User: My target is the protein component of ribonuclease P from Bacillota: MKKEYRIKKNEDFQTIIKDKKSVANRKFVIYYKVNDCHLKVGISVSKKLGNAVVRNKTKRQVRMMVHDVFDKTQKMDFIVIVRNKFLESSYKDNIEDLKYLYDKINKRMEK

The starting design is an antibody Fv: VH: QVQLVQSGAEVKKPGASVKVSCKASGYTFTYYFMHWVRQAPGQGLEWMGRIDPDDSDTKYAPRLQDRVTMTRDTSTSTVYMELSSLRSEDTAVYYCARLAWSGTDYWGQGTTVTVSS VL: DVVMTQSPLSLPVTLGQPASISCKSSQILLARNGVTRLNWFQQRPGQSPRRLIYWASKRASGVPDRFSGSGSGTDFTLKISRVEAEDVGVYYCMQTVQSPYTFGQGTRLEIK

How does it sit?

Advisor: All structures and binding outcomes here are computed predictions, not measurements. Numbering runs sequentially along each chain; binder residues carry VH or VL, and the rest are the target's.

VH lies along a helix, meeting Glu96, Asp97, Tyr100, Asp103, Asn106 and Lys107. VL holds the target's end, Arg108 to Lys111, and the stretch from Asp71 to Met76.

User: VH Ala100 grazes Lys99 and Asp103, while VL Arg32 hydrogen-bonds to the backbones of Arg108 and Met109. Do VH Ala100 to Val and VL Arg32 to Lys affect binding at all?

Advisor: Yes, predicted binding strengthens greatly, making this the incumbent, the design to build on and compare against. VH Val100 packs against Asp103, which also gains a backbone hydrogen bond involving VH Trp101. VL Lys32 releases Arg108 but keeps the Met109 bond and packs there. Snugger packing probably helps, though either replacement could be responsible.

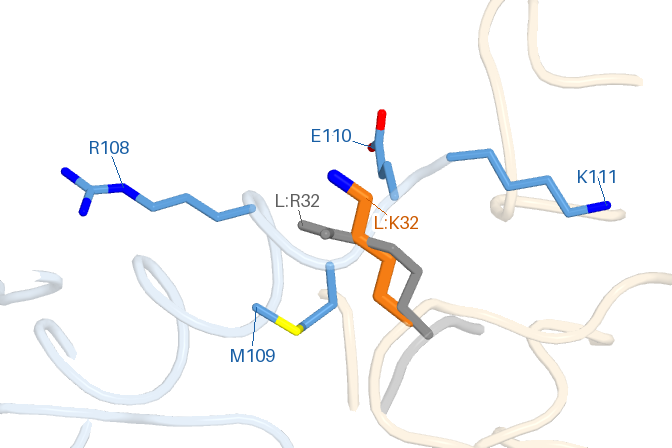
VL Arg32 to Lys, old side chain gray and new orange, with target Arg108 to Lys111 in blue. Only one of the repeated predictions is pictured each time, with dashes for its possible hydrogen bonds; the description keeps to bonds found in a majority of the models.

User: VH Ser102 brushes Tyr102 and Asn106; VL Tyr101 touches and hydrogen-bonds to Glu110. With VH Ser102 to Tyr and VL Tyr101 to Arg, would this be a poorer binder?

Advisor: Yes, a far poorer one in the prediction. No reliable pose emerges, so contacts cannot explain why.

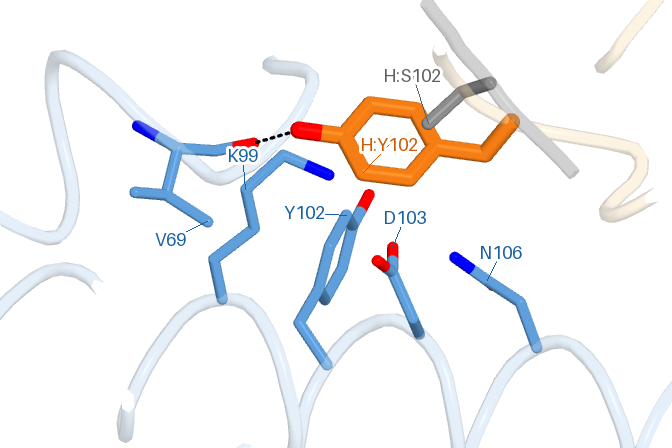
VH Ser102 to Tyr near target Tyr102, Asp103 and Asn106.

User: VL Lys32 holds Met109, and VL Asn33 contacts Lys75, Met76, Asn106 and Met109. Would changing both to Ile tighten or loosen the grip?

Advisor: Loosen it sharply, as modelled, leaving the pose uncertain. Branched side chains may disturb this loop's backbone hydrogen bonds.

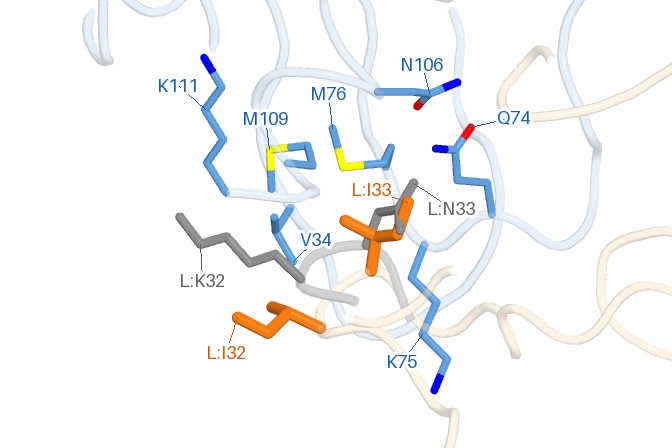
VL Lys32 to Ile and VL Asn33 to Ile near target Lys75, Met76, Asn106 and Met109.

User: VH Tyr31 hydrogen-bonds to Asp97 and touches Glu96 and Tyr100; VH Phe33 rests on Lys107. How do VH Tyr31 to Phe and VH Phe33 to Leu alter the interaction?

Advisor: The computed interaction is greatly diminished, with no dependable pose. Losing the hydroxyl that bonds to Asp97 is one possible cause.

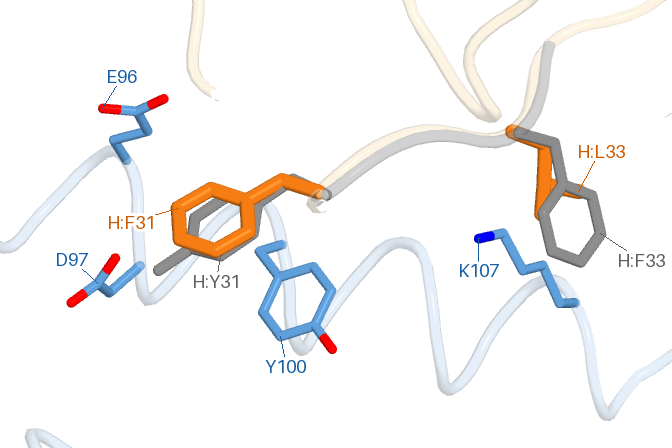
VH Tyr31 to Phe and VH Phe33 to Leu, laid onto the earlier pose, with target Glu96, Asp97, Tyr100 and Lys107.

User: VH Trp101 contacts Asp103, Asn106, Lys107 and Glu110. Does VH Trp101 to Phe do anything to binding?

Advisor: Yes, it strengthens predicted binding and gives the new incumbent. The smaller ring keeps those partners except Glu110. VH Tyr32 now packs against Tyr100 and Asp103, and VL Arg37 against Met109, although Glu96 contacts disappear. Less bulk may let the neighbors settle closer.

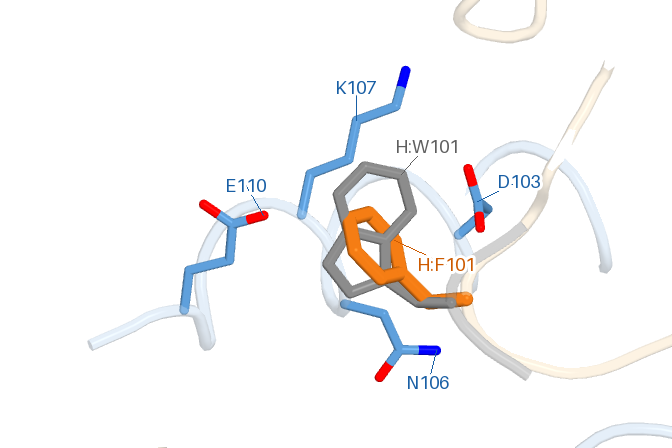
VH Trp101 to Phe with target Asp103, Asn106, Lys107 and Glu110.

User: VL Ala56 has no lasting target contact. Would VL Ala56 to Gly make a poorer binder?

Advisor: No, it is predicted to be about as good. Glycine makes no lasting contact either, and the incumbent stays.

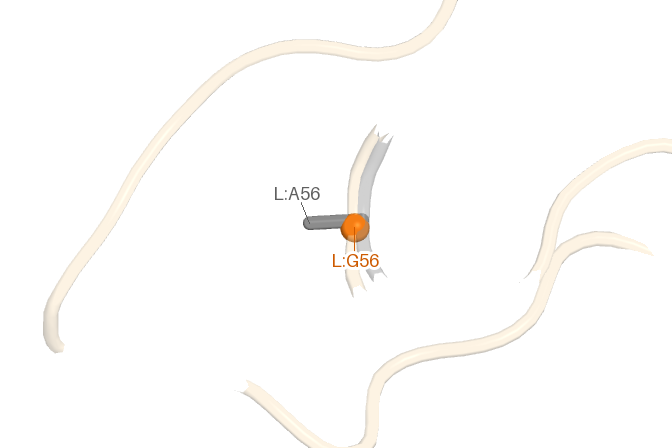
VL Ala56 to Gly, with no target residue close enough to draw.

User: VL Leu30 only skims Lys111. Would VL Leu30 to Glu tighten or loosen the grip?

Advisor: Likely neither, by prediction, so it is not kept. VL Ser99 gains a hydrogen bond to Glu110, but the glutamate seems too peripheral to pair with Lys111.

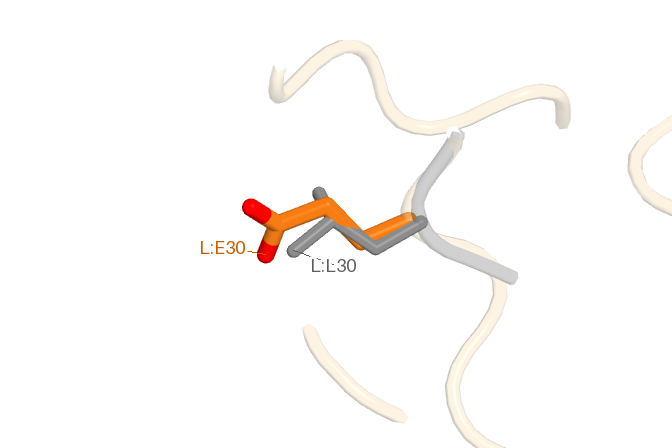
VL Leu30 to Glu, with no target residue near enough to show.

User: VH Phe33 rests on Lys107; VL Arg37 touches Met109 and bonds to Asn106's backbone. How do VH Phe33 to Trp and VL Arg37 to Phe alter the interaction?

Advisor: The modelled interaction is enhanced, and both enter the incumbent. VH Trp33 keeps Lys107, and VL Phe37 keeps Met109 without the Asn106 bond. Aromatic faces plausibly suit methionine and lysine's hydrocarbon stem, but the contributions are not separated.

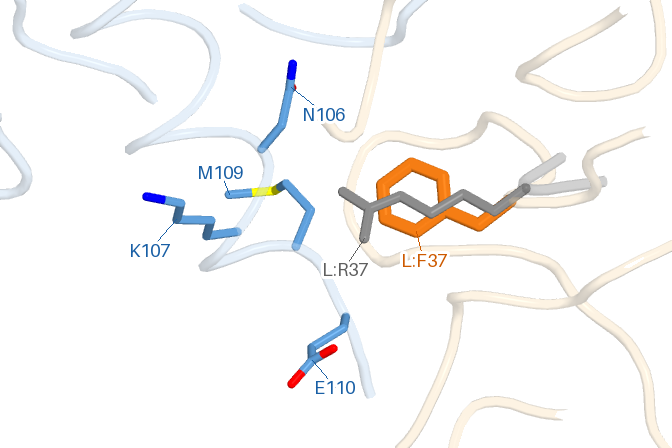
VL Arg37 to Phe with target Asn106, Lys107, Met109 and Glu110.

User: At those Lys107 and Met109 contacts, do VH Trp33 to Phe and VL Phe37 to Tyr change binding?

Advisor: Yes, they weaken it in the prediction. Both contacts persist and VL Tyr37 hydrogen-bonds to Asn106, but VL Trp55 loses Asn106 and VL Lys32 its Met109 backbone bond. Accommodating the hydroxyl may be costly, as may shrinking the VH ring.

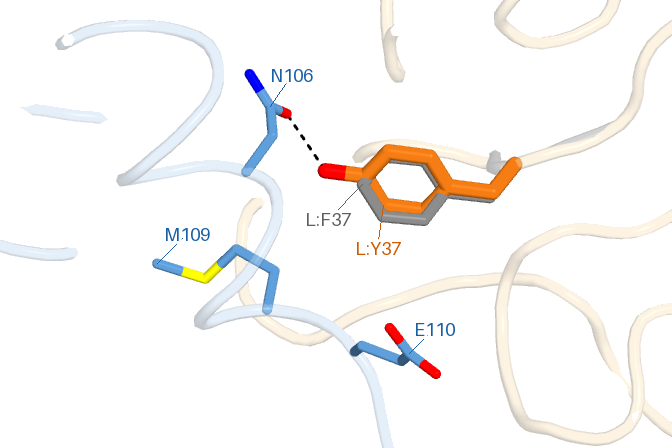
VL Phe37 to Tyr with target Asn106, Met109 and Glu110.

User: VH Val100 sits against Asp103. Suppose we had VH Val100 to Gly: a poorer binder?

Advisor: Yes, a poorer one is predicted. Glycine hardly reaches Asp103, suggesting that valine's packing matters.

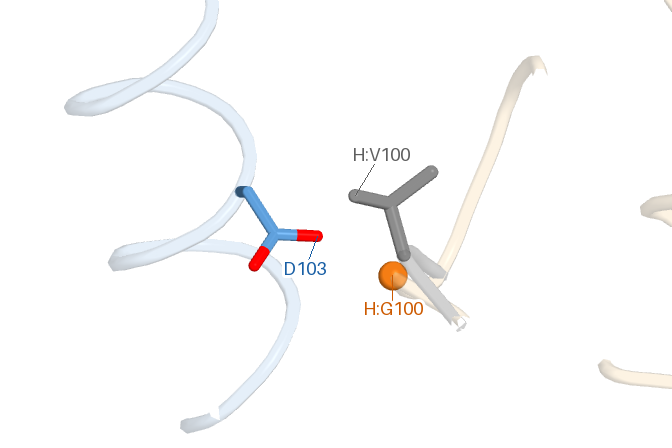
VH Val100 to Gly beside target Asp103.

User: VH Tyr31 hydrogen-bonds to Asp97 and packs against it and Tyr100. Would VH Tyr31 to Glu tighten or loosen the grip?

Advisor: Loosen it, as computed. Glutamate still meets Tyr100 but probably repels nearby Asp97, and VH Tyr32 loses Asp103.

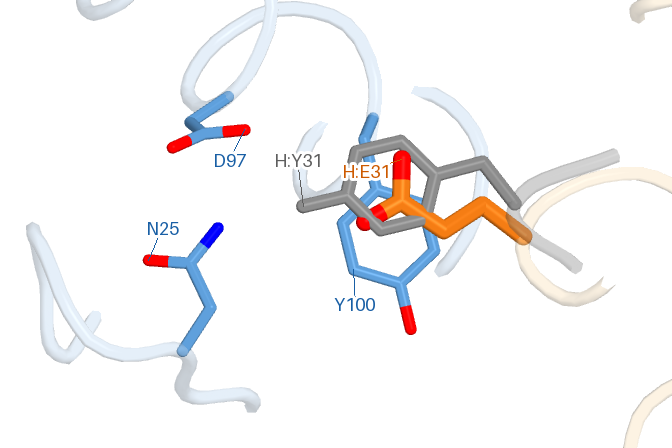
VH Tyr31 to Glu with target Asn25, Asp97 and Tyr100.

User: VH Trp33 covers Lys107, and VL Lys32 holds Met109. How does changing both to Leu alter the interaction?

Advisor: The predicted interaction is essentially unaltered, so the incumbent stays. The leucines preserve those contacts, while Lys107 gains a salt bridge with VH Asp52 but nears positive VH Arg50. Both positions apparently tolerate other side chains that pack.

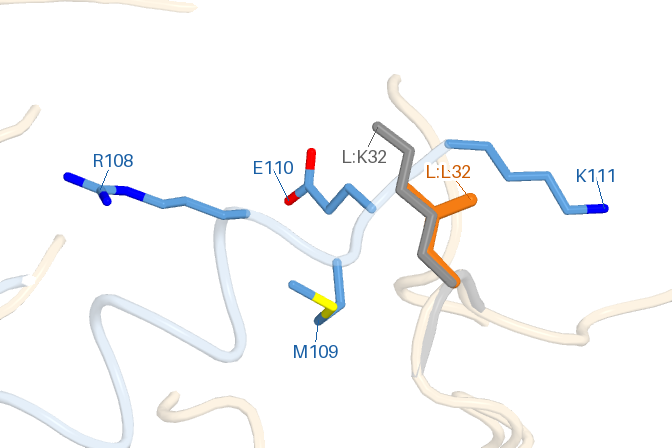
VL Lys32 to Leu with target Arg108 to Lys111.

User: Back at Asp97 and Tyr100, does VH Tyr31 to Lys do anything to binding?

Advisor: Yes, it weakens modelled binding, despite forming a salt bridge with Asp97 and still touching Tyr100. Complementary charge seems a poor substitute for tyrosine's ring and hydroxyl.

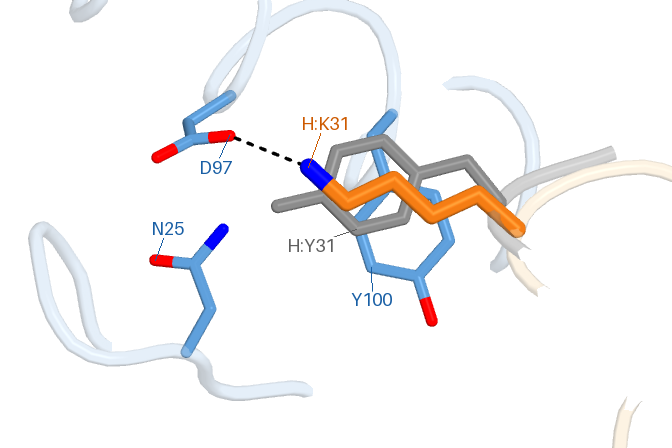
VH Tyr31 to Lys with target Asn25, Asp97 and Tyr100.

User: VL Gly34 grazes Lys75; VL Val97 holds Lys111 through packing and a backbone bond. Would VL Gly34 to Arg with VL Val97 to Asp make a poorer binder?

Advisor: Yes, that is the prediction. VL Asp97 adds a salt bridge to Lys111, and VL Arg34 one to Asp36. However, the arginine approaches positive Lys75, whose backbone bond with VL Asn33 disappears, possibly outweighing both gains.

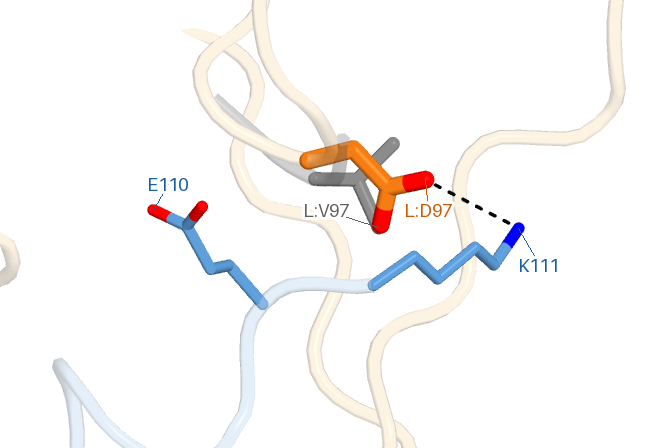
VL Val97 to Asp with target Glu110 and Lys111.

User: VH Tyr31 engages Asp97 and Tyr100; VH Ser102 brushes Tyr102, Asp103 and Asn106. Would VH Tyr31 to Asp with VH Ser102 to Asn tighten or loosen the grip?

Advisor: It is expected to loosen greatly. VH Asn102 packs against Tyr102 and hydrogen-bonds to Asn106, but VH Asp31 retains only Tyr100, and VH Tyr32 loses Asp103. Removing the tyrosine is a likely cause, though not isolated here.

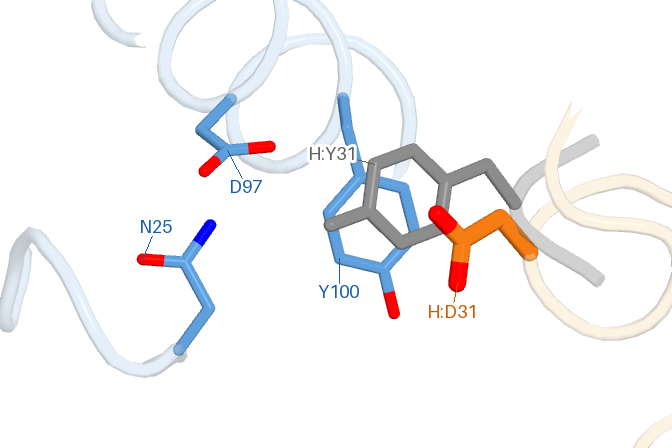
VH Tyr31 to Asp with target Asn25, Asp97 and Tyr100.

User: VH Val100 meets Asp103, and VL Phe37 meets Met109. How do VH Val100 to His and VL Phe37 to Asp alter the interaction?

Advisor: The computed interaction is severely diminished. Histidine hydrogen-bonds to Asp103, but VL Asp37 makes no steady contact, VH Tyr32 loses its packing, and VH Phe101 its Asp103 bond. Polar replacements may disrupt the close fit along the helix.

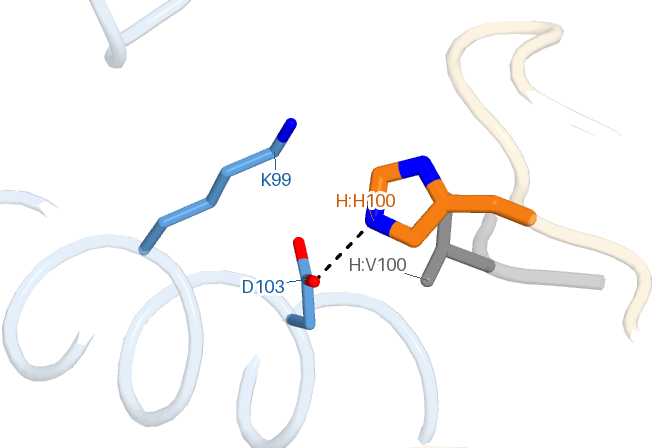
VH Val100 to His with target Lys99 and Asp103.

User: VL Lys32 packs against Met109 and bonds to its backbone. Does VL Lys32 to Arg affect binding?

Advisor: Not really; it is predicted to be neutral, and lysine stays. Arginine keeps both contacts and adds a bond to Glu110's backbone. This suggests VH Val100 drove the gain when first paired with VL Lys32.

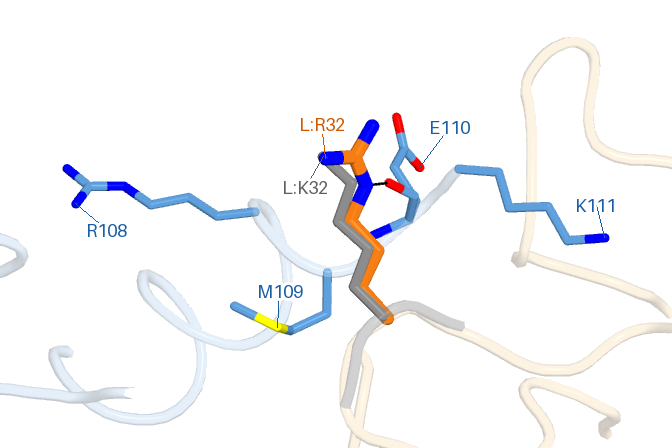
VL Lys32 to Arg with target Arg108 to Lys111.

User: Which design comes out best?

Advisor: The incumbent, predicted to bind far better than the start: VH: QVQLVQSGAEVKKPGASVKVSCKASGYTFTYYWMHWVRQAPGQGLEWMGRIDPDDSDTKYAPRLQDRVTMTRDTSTSTVYMELSSLRSEDTAVYYCARLVFSGTDYWGQGTTVTVSS VL: DVVMTQSPLSLPVTLGQPASISCKSSQILLAKNGVTFLNWFQQRPGQSPRRLIYWASKRASGVPDRFSGSGSGTDFTLKISRVEAEDVGVYYCMQTVQSPYTFGQGTRLEIK

It carries VH Phe33 to Trp, VH Ala100 to Val, VH Trp101 to Phe, VL Arg32 to Lys and VL Arg37 to Phe.

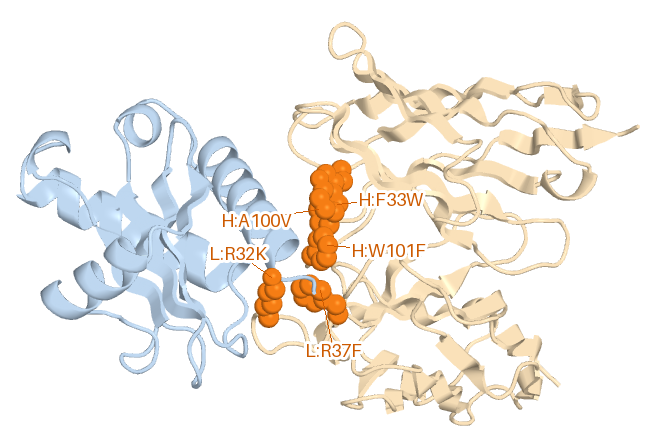
The final complex, target pale blue and binder pale orange, with side chains that differ from the start as orange spheres.

User: What does this target want from a binder?

Advisor: The predictions favor close packing along the helix: tyrosine at VH 31 for Asp97 and Tyr100, compact valine at VH 100 for Asp103, and phenylalanine at VH 101 for Asn106 and Lys107. They also favor VL Phe37 on Met109 together with VH Trp33 on Lys107, though VH 33 and VL 32 allow some variety.

Backbone bonds from VL 32, 33 and 97 to Met109, Lys75 and Lys111 look worth preserving. The predictions disfavor charge at VH 31, glycine at VH 100, and new polar contacts that come at the cost of existing packing or backbone bonds.